Student: The target is an Arabidopsis thaliana retrotransposon Copia-like N-terminal domain-containing protein: MDAIMNPEKIYGVSNIKSHIPVILDIEKSNYDAWRELFLTHCLSFDVLGHIDGTLQPANTVDVNWQKRDGIVKLWLYGTLTPKQFQGSFVFGSTSREIWLRIENQFRNNKDARALRLDNELRTKEIGDMKIADYCREMKKLPDSLSNVDAPVQDRTLMMYVLNGLNAKFDNIINVIKHRQPLPRFDDATTMLQDEEDHLNGSS

The starting minibinder has 70 residues: SNMPEKEKEKFEEKMKVFVSIEDDEEKQEKFDELIDDLADFLYKHLDDDDEELLKEFDEIQEKFFELRNS

Where do they meet?

Tutor: Binder helices 2 and 3 cover a hydrophobic stretch including target I71, L74, Y77, F85 and F89, while their connecting loop hydrogen-bonds to target K67. All structures and outcomes here come from computation, not measurement.

Student: The first round swaps binder D32N in helix 2, where the aspartate forms a salt bridge with target K17. What happens?

Tutor: Predicted affinity increases, making this the baseline, the design to beat. N32 hydrogen-bonds to the backbone of target G78 instead, so that salt bridge seems dispensable.

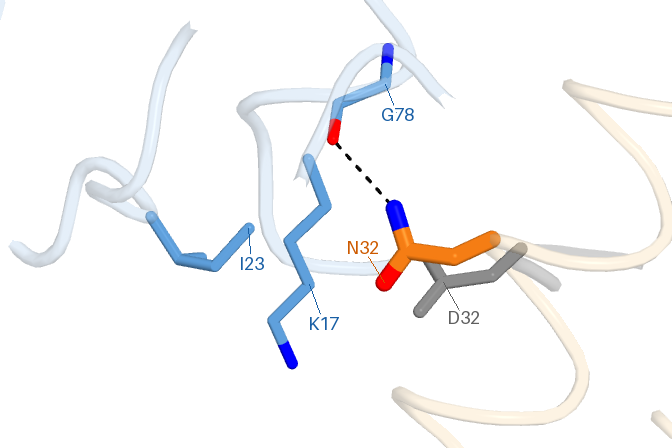
D32N is shown with the old side chain gray, the new one orange, and target K17, I23 and G78 blue. Dashes in these pictures mark polar contacts in a single prediction; the text follows the consensus of the predictions, so the two can differ.

Student: Next come Q28N and L42R in helix 2, with F64M in helix 3. Q28 contacts target I23 and L80, L42 target I71, and F64 target F85.

Tutor: This ranks better, and all three swaps enter the baseline. N28 meets target P82, R42 lies against target G70 and I71, and M64 grazes target L74. The binder shifts and loses its bond to target G78, so the gain may reflect the overall fit.

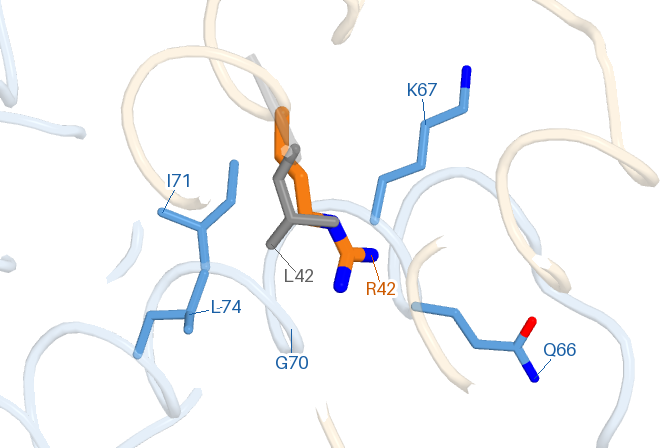
L42R appears with target G70, I71 and L74.

Student: What about N28R, Y43W and L54E? N28 touches target P82, Y43 in helix 2 target V13, F45 and I71, and L54 in helix 3 target V63, Q66 and K67.

Tutor: Computed binding goes down sharply. W43 reaches target V47 and W75, but R28 only brushes target I23, and E54 keeps just target K67. Lost packing at 28 and 54 may outweigh anything the larger ring adds.

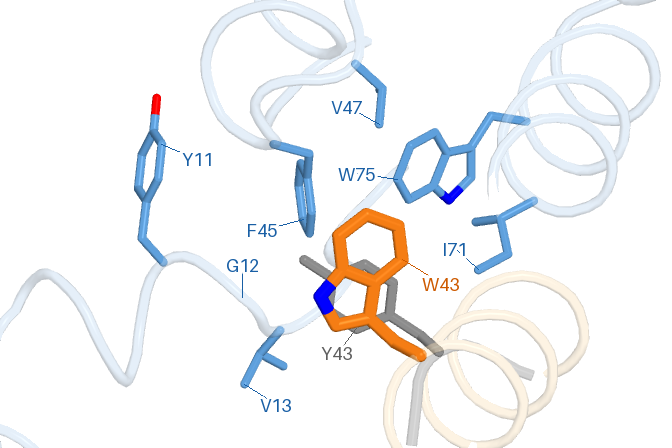
Y43W is drawn among target F45, V47, I71 and W75.

Student: And D40A in helix 2 with E51F and R68E in helix 3? The old residues rest on target V13, V63 and F85, respectively.

Tutor: The design ranks far worse. With no reliable placement on the target, there are no contacts to explain why.

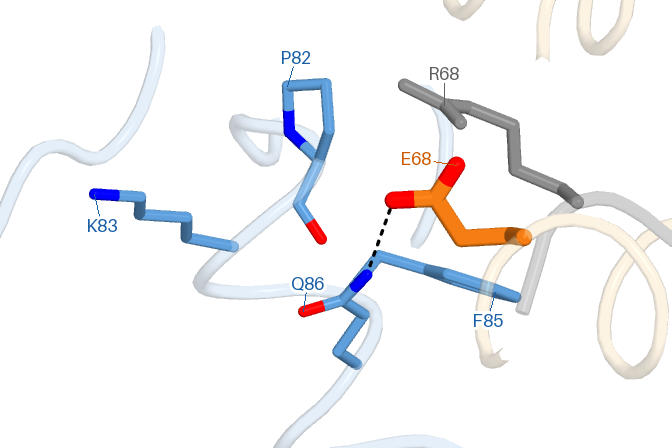
R68E is shown with target P82, K83 and F85.

Student: Now D47Y, D49E and E62Q. Both loop aspartates skim target K67. E62, in helix 3, forms a salt bridge with target K73, touches target F91 and hydrogen-bonds to target G92's backbone.

Tutor: Predicted affinity is much lower. The loop replacements remain peripheral, while Q62 retains only target F91. Losing the charge pair is a plausible cause, though it isn't isolated.

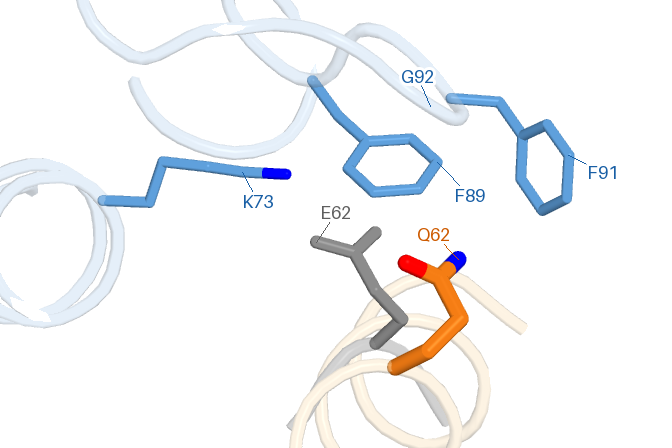
E62Q appears beside target K73, F91 and G92.

Student: How do L38V, Y43M and N69D fare? L38 in helix 2 sits on target L74, Y43 on target V13, F45 and I71, and N69 in helix 3 on target F85 and F89.

Tutor: Predicted affinity decreases steeply. V38 still reaches target L74, M43 meets target I10 and I71, and D69 keeps only target F89. Removing a ring, or placing charge beside phenylalanines, could be costly.

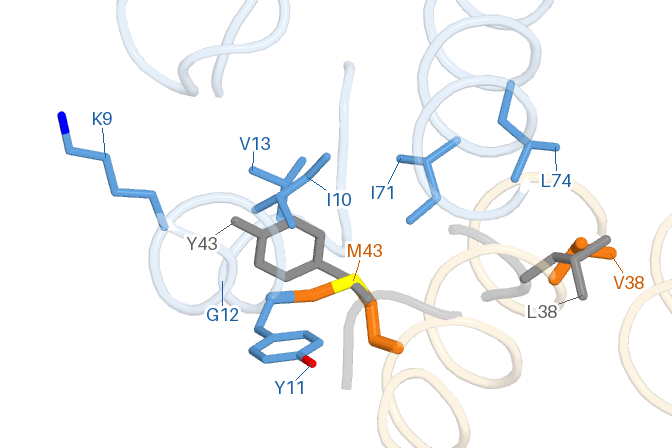
Y43M and L38V are drawn with target I10, I71 and L74.

Student: What does N28Q do alone, restoring glutamine where asparagine touches target P82?

Tutor: It ranks far worse. Q28 still touches target P82, but binder F31, A39 and Y43 lose target F85, L74 and F45, respectively. The extra methylene may disturb how helix 2 sits.

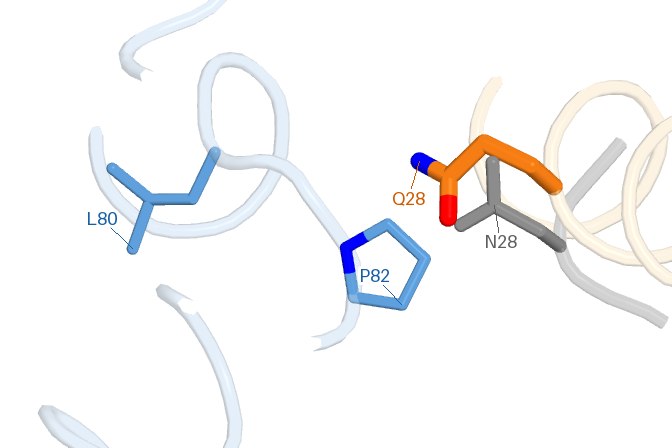
N28Q is shown near target L80 and P82.

Student: Then F31N, L38Y and A39G, all in helix 2. F31 leans on target F85, and the other two on target L74.

Tutor: Computed binding goes far down, and the binder's position is uncertain. Lost aromatic packing, crowding by tyrosine and glycine's weak helix preference are all possible reasons.

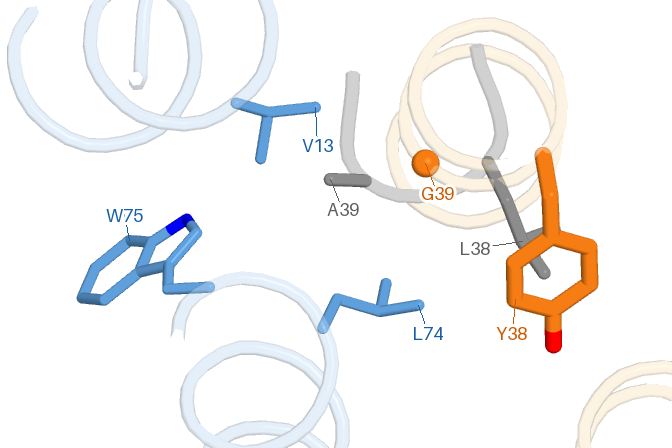
A39G and L38Y appear with target V13, L74 and W75.

Student: What of A39V, R42F and Q61F? A39 touches target L74, and R42 target G70 and I71. Q61, in helix 3, touches target L74 and hydrogen-bonds to target G70's backbone.

Tutor: Predicted affinity is far lower, with no dependable arrangement of the complex. Perhaps this closely packed patch cannot take the combined bulk.

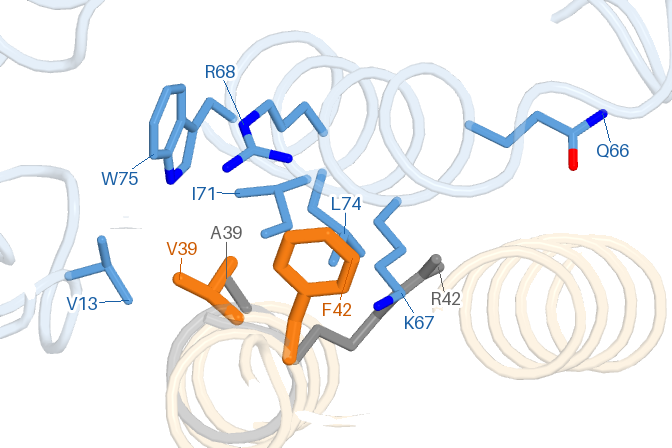
R42F and A39V are overlaid on the baseline pose near target I71 and L74.

Student: Next are Y43N, L46D and D47W. Y43 contacts target V13, F45 and I71. Loop residue L46 lies against target K67 and R68, its backbone bonding to that lysine, which D47 grazes.

Tutor: These rank much worse and give no trustworthy binding mode. Making two hydrophobic contacts polar may be responsible.

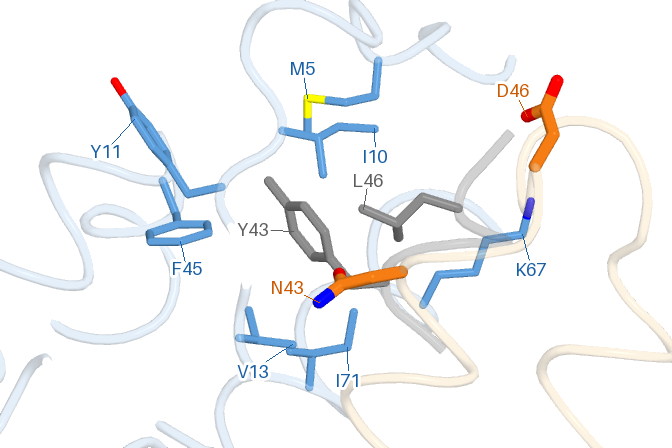
Y43N and L46D are overlaid on the baseline pose beside target F45, K67 and I71.

Student: And L46I alone, at that same contact with target K67 and R68?

Tutor: Predicted affinity is essentially unchanged, and the baseline keeps leucine. I46 preserves the backbone bond to target K67 and still touches target R68, suggesting that a similar hydrophobic side chain suffices.

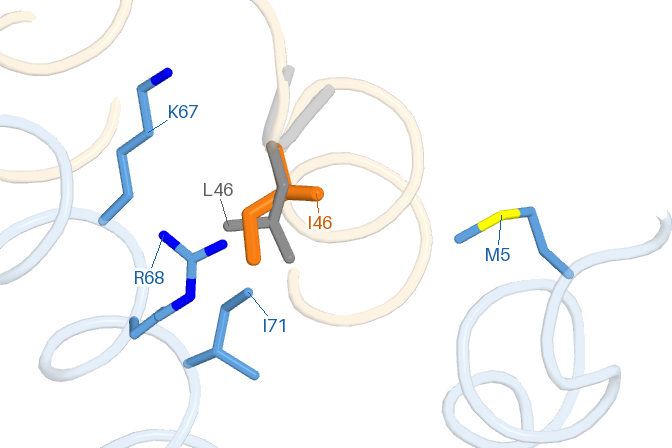
L46I is drawn with target K67, R68 and I71.

Student: Suppose L46I comes with E62D, shortening the glutamate that contacts target K73, F91 and G92?

Tutor: Computed binding goes down. I46 keeps its backbone bond, but D62 retains only target F91. Since L46I alone is neutral, E62D is the likely cause: the same charge apparently needs glutamate's reach.

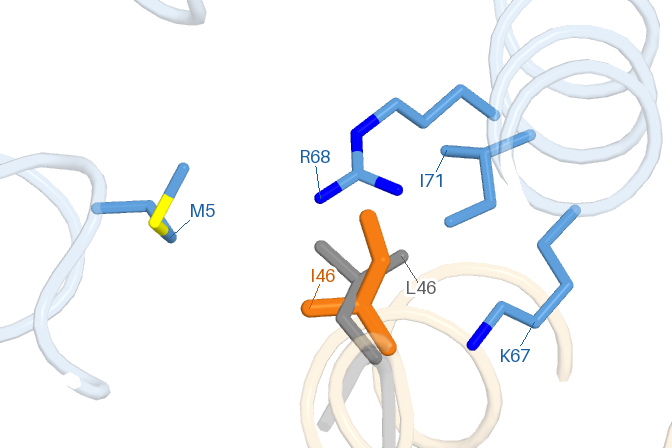
L46I appears alongside target M5, K67, R68 and I71.

Student: What about D47R and E62R? D47 skims target K67, and E62 pairs with target K73.

Tutor: Predicted affinity decreases greatly, and no clear docking emerges. Arginines near those lysines may be repelled.

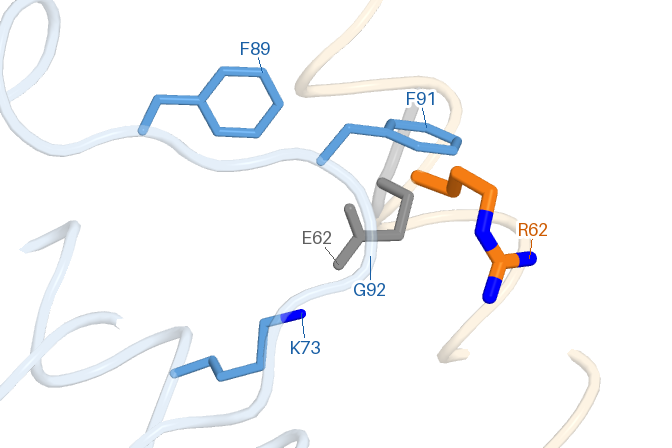
E62R is overlaid on the baseline pose near target K73, F91 and G92.

Student: Now E51D and R68Y, where the old helix 3 residues touch target V63 and F85, respectively.

Tutor: The pair ranks better and joins the baseline. Both keep their partners, while binder N32 gains a hydrogen bond to target K17 and binder D40 meets target S14. Tyrosine may suit the phenylalanine surface, but neither swap is tested alone.

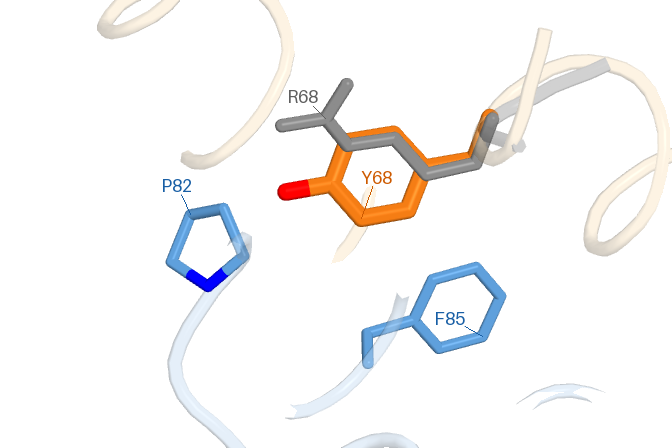
R68Y is shown beside target P82 and F85.

Student: How about R42F, D50N and E62D? R42 rests on target I71, loop residue D50 brushes target K67, and E62 bonds to target K73 and G92.

Tutor: Computed binding goes down heavily, leaving the placement unresolved. E62D is already suspect, and the others may add to the loss.

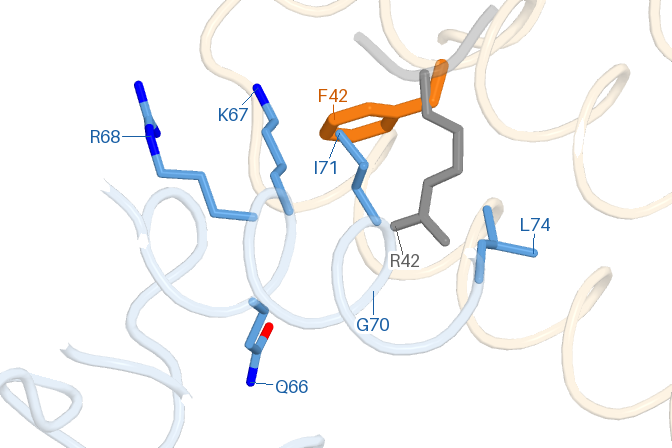
R42F is overlaid on the baseline pose with target K67, I71 and L74.

Student: And R42F with Y68L, replacing the residues on target I71 and F85?

Tutor: Predicted affinity is lower. F42 contacts target K67, I71 and L74, and L68 target P82, F85 and Q86. However, the binder shifts, and its N32, D36 and Y43 lose target K17, S14 and F45, respectively. Added local packing seems to cost contacts elsewhere.

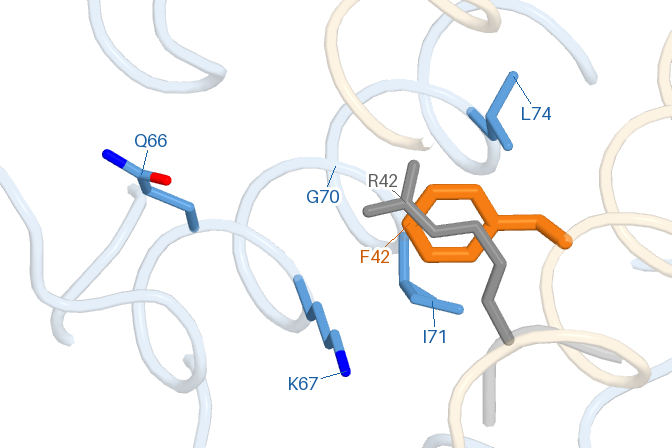
R42F appears among target K67, I71 and L74.

Student: What happens with N28Q and Y43F? N28 touches target P82, and Y43 target F45 and I71.

Tutor: They rank worse. Q28 keeps its partner, while F43 meets target I10, I71 and W75 but leaves target F45. Binder F31 and A39 lose the same contacts as with N28Q alone, so the missing hydroxyl need not be the cause.

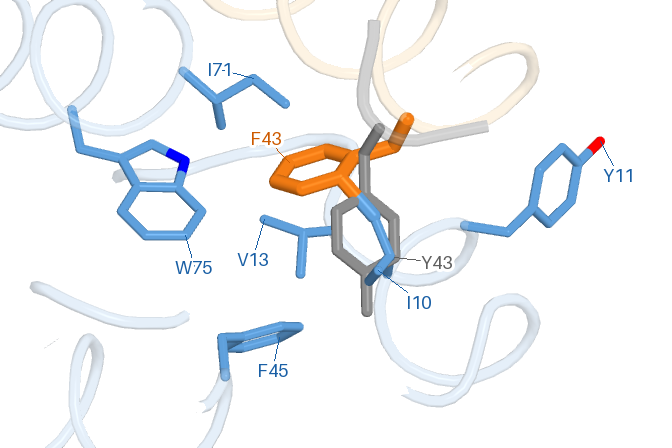
Y43F is drawn with target I10, F45, I71 and W75.

Student: Which design comes out best overall?

Tutor: The one carrying Q28N, D32N, L42R, E51D, F64M and R68Y, which ranks far better than the start and has a confidently predicted interface: SNMPEKEKEKFEEKMKVFVSIEDDEEKNEKFNELIDDLADFRYKHLDDDDDELLKEFDEIQEKMFELYNS

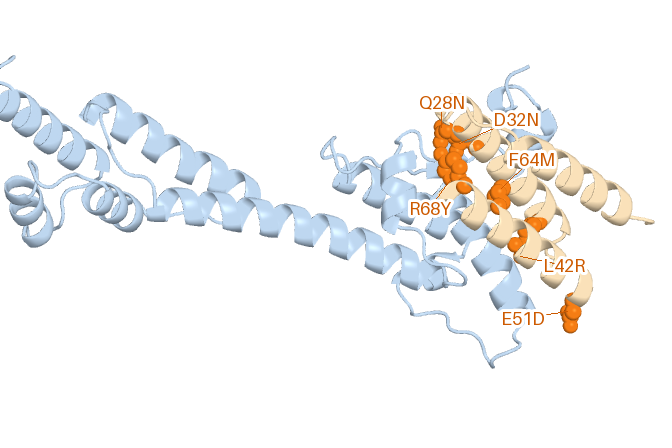
The whole complex shows the target pale blue and the binder pale orange, with side chains changed from the start as orange spheres.

Student: So what does this target want from a binder?

Tutor: The predictions favor a closely fitted hydrophobic center. Binder I35, L38, A39 and F65 cover target L74, binder Y43 meets target F45 and I71, and the binder's aromatic F31, F65 and Y68 gather around target F85. Binder L54 covers target V63, and loop position 46 accepts leucine or isoleucine while its backbone bonds to target K67.

Among polar binder residues, they favor glutamate at 62, long enough to reach target K73, and the shorter asparagine over glutamine at 28. Asparagine beats aspartate at 32, and the best design has arginine at 42 against target I71.

They disfavor shortening, neutralizing or reversing binder E62, making hydrophobic contacts polar, and adding bulk against target I71 and L74. Much of that evidence comes from grouped swaps, so the preferences at binder positions 28, 32, 46 and 62 are the best supported.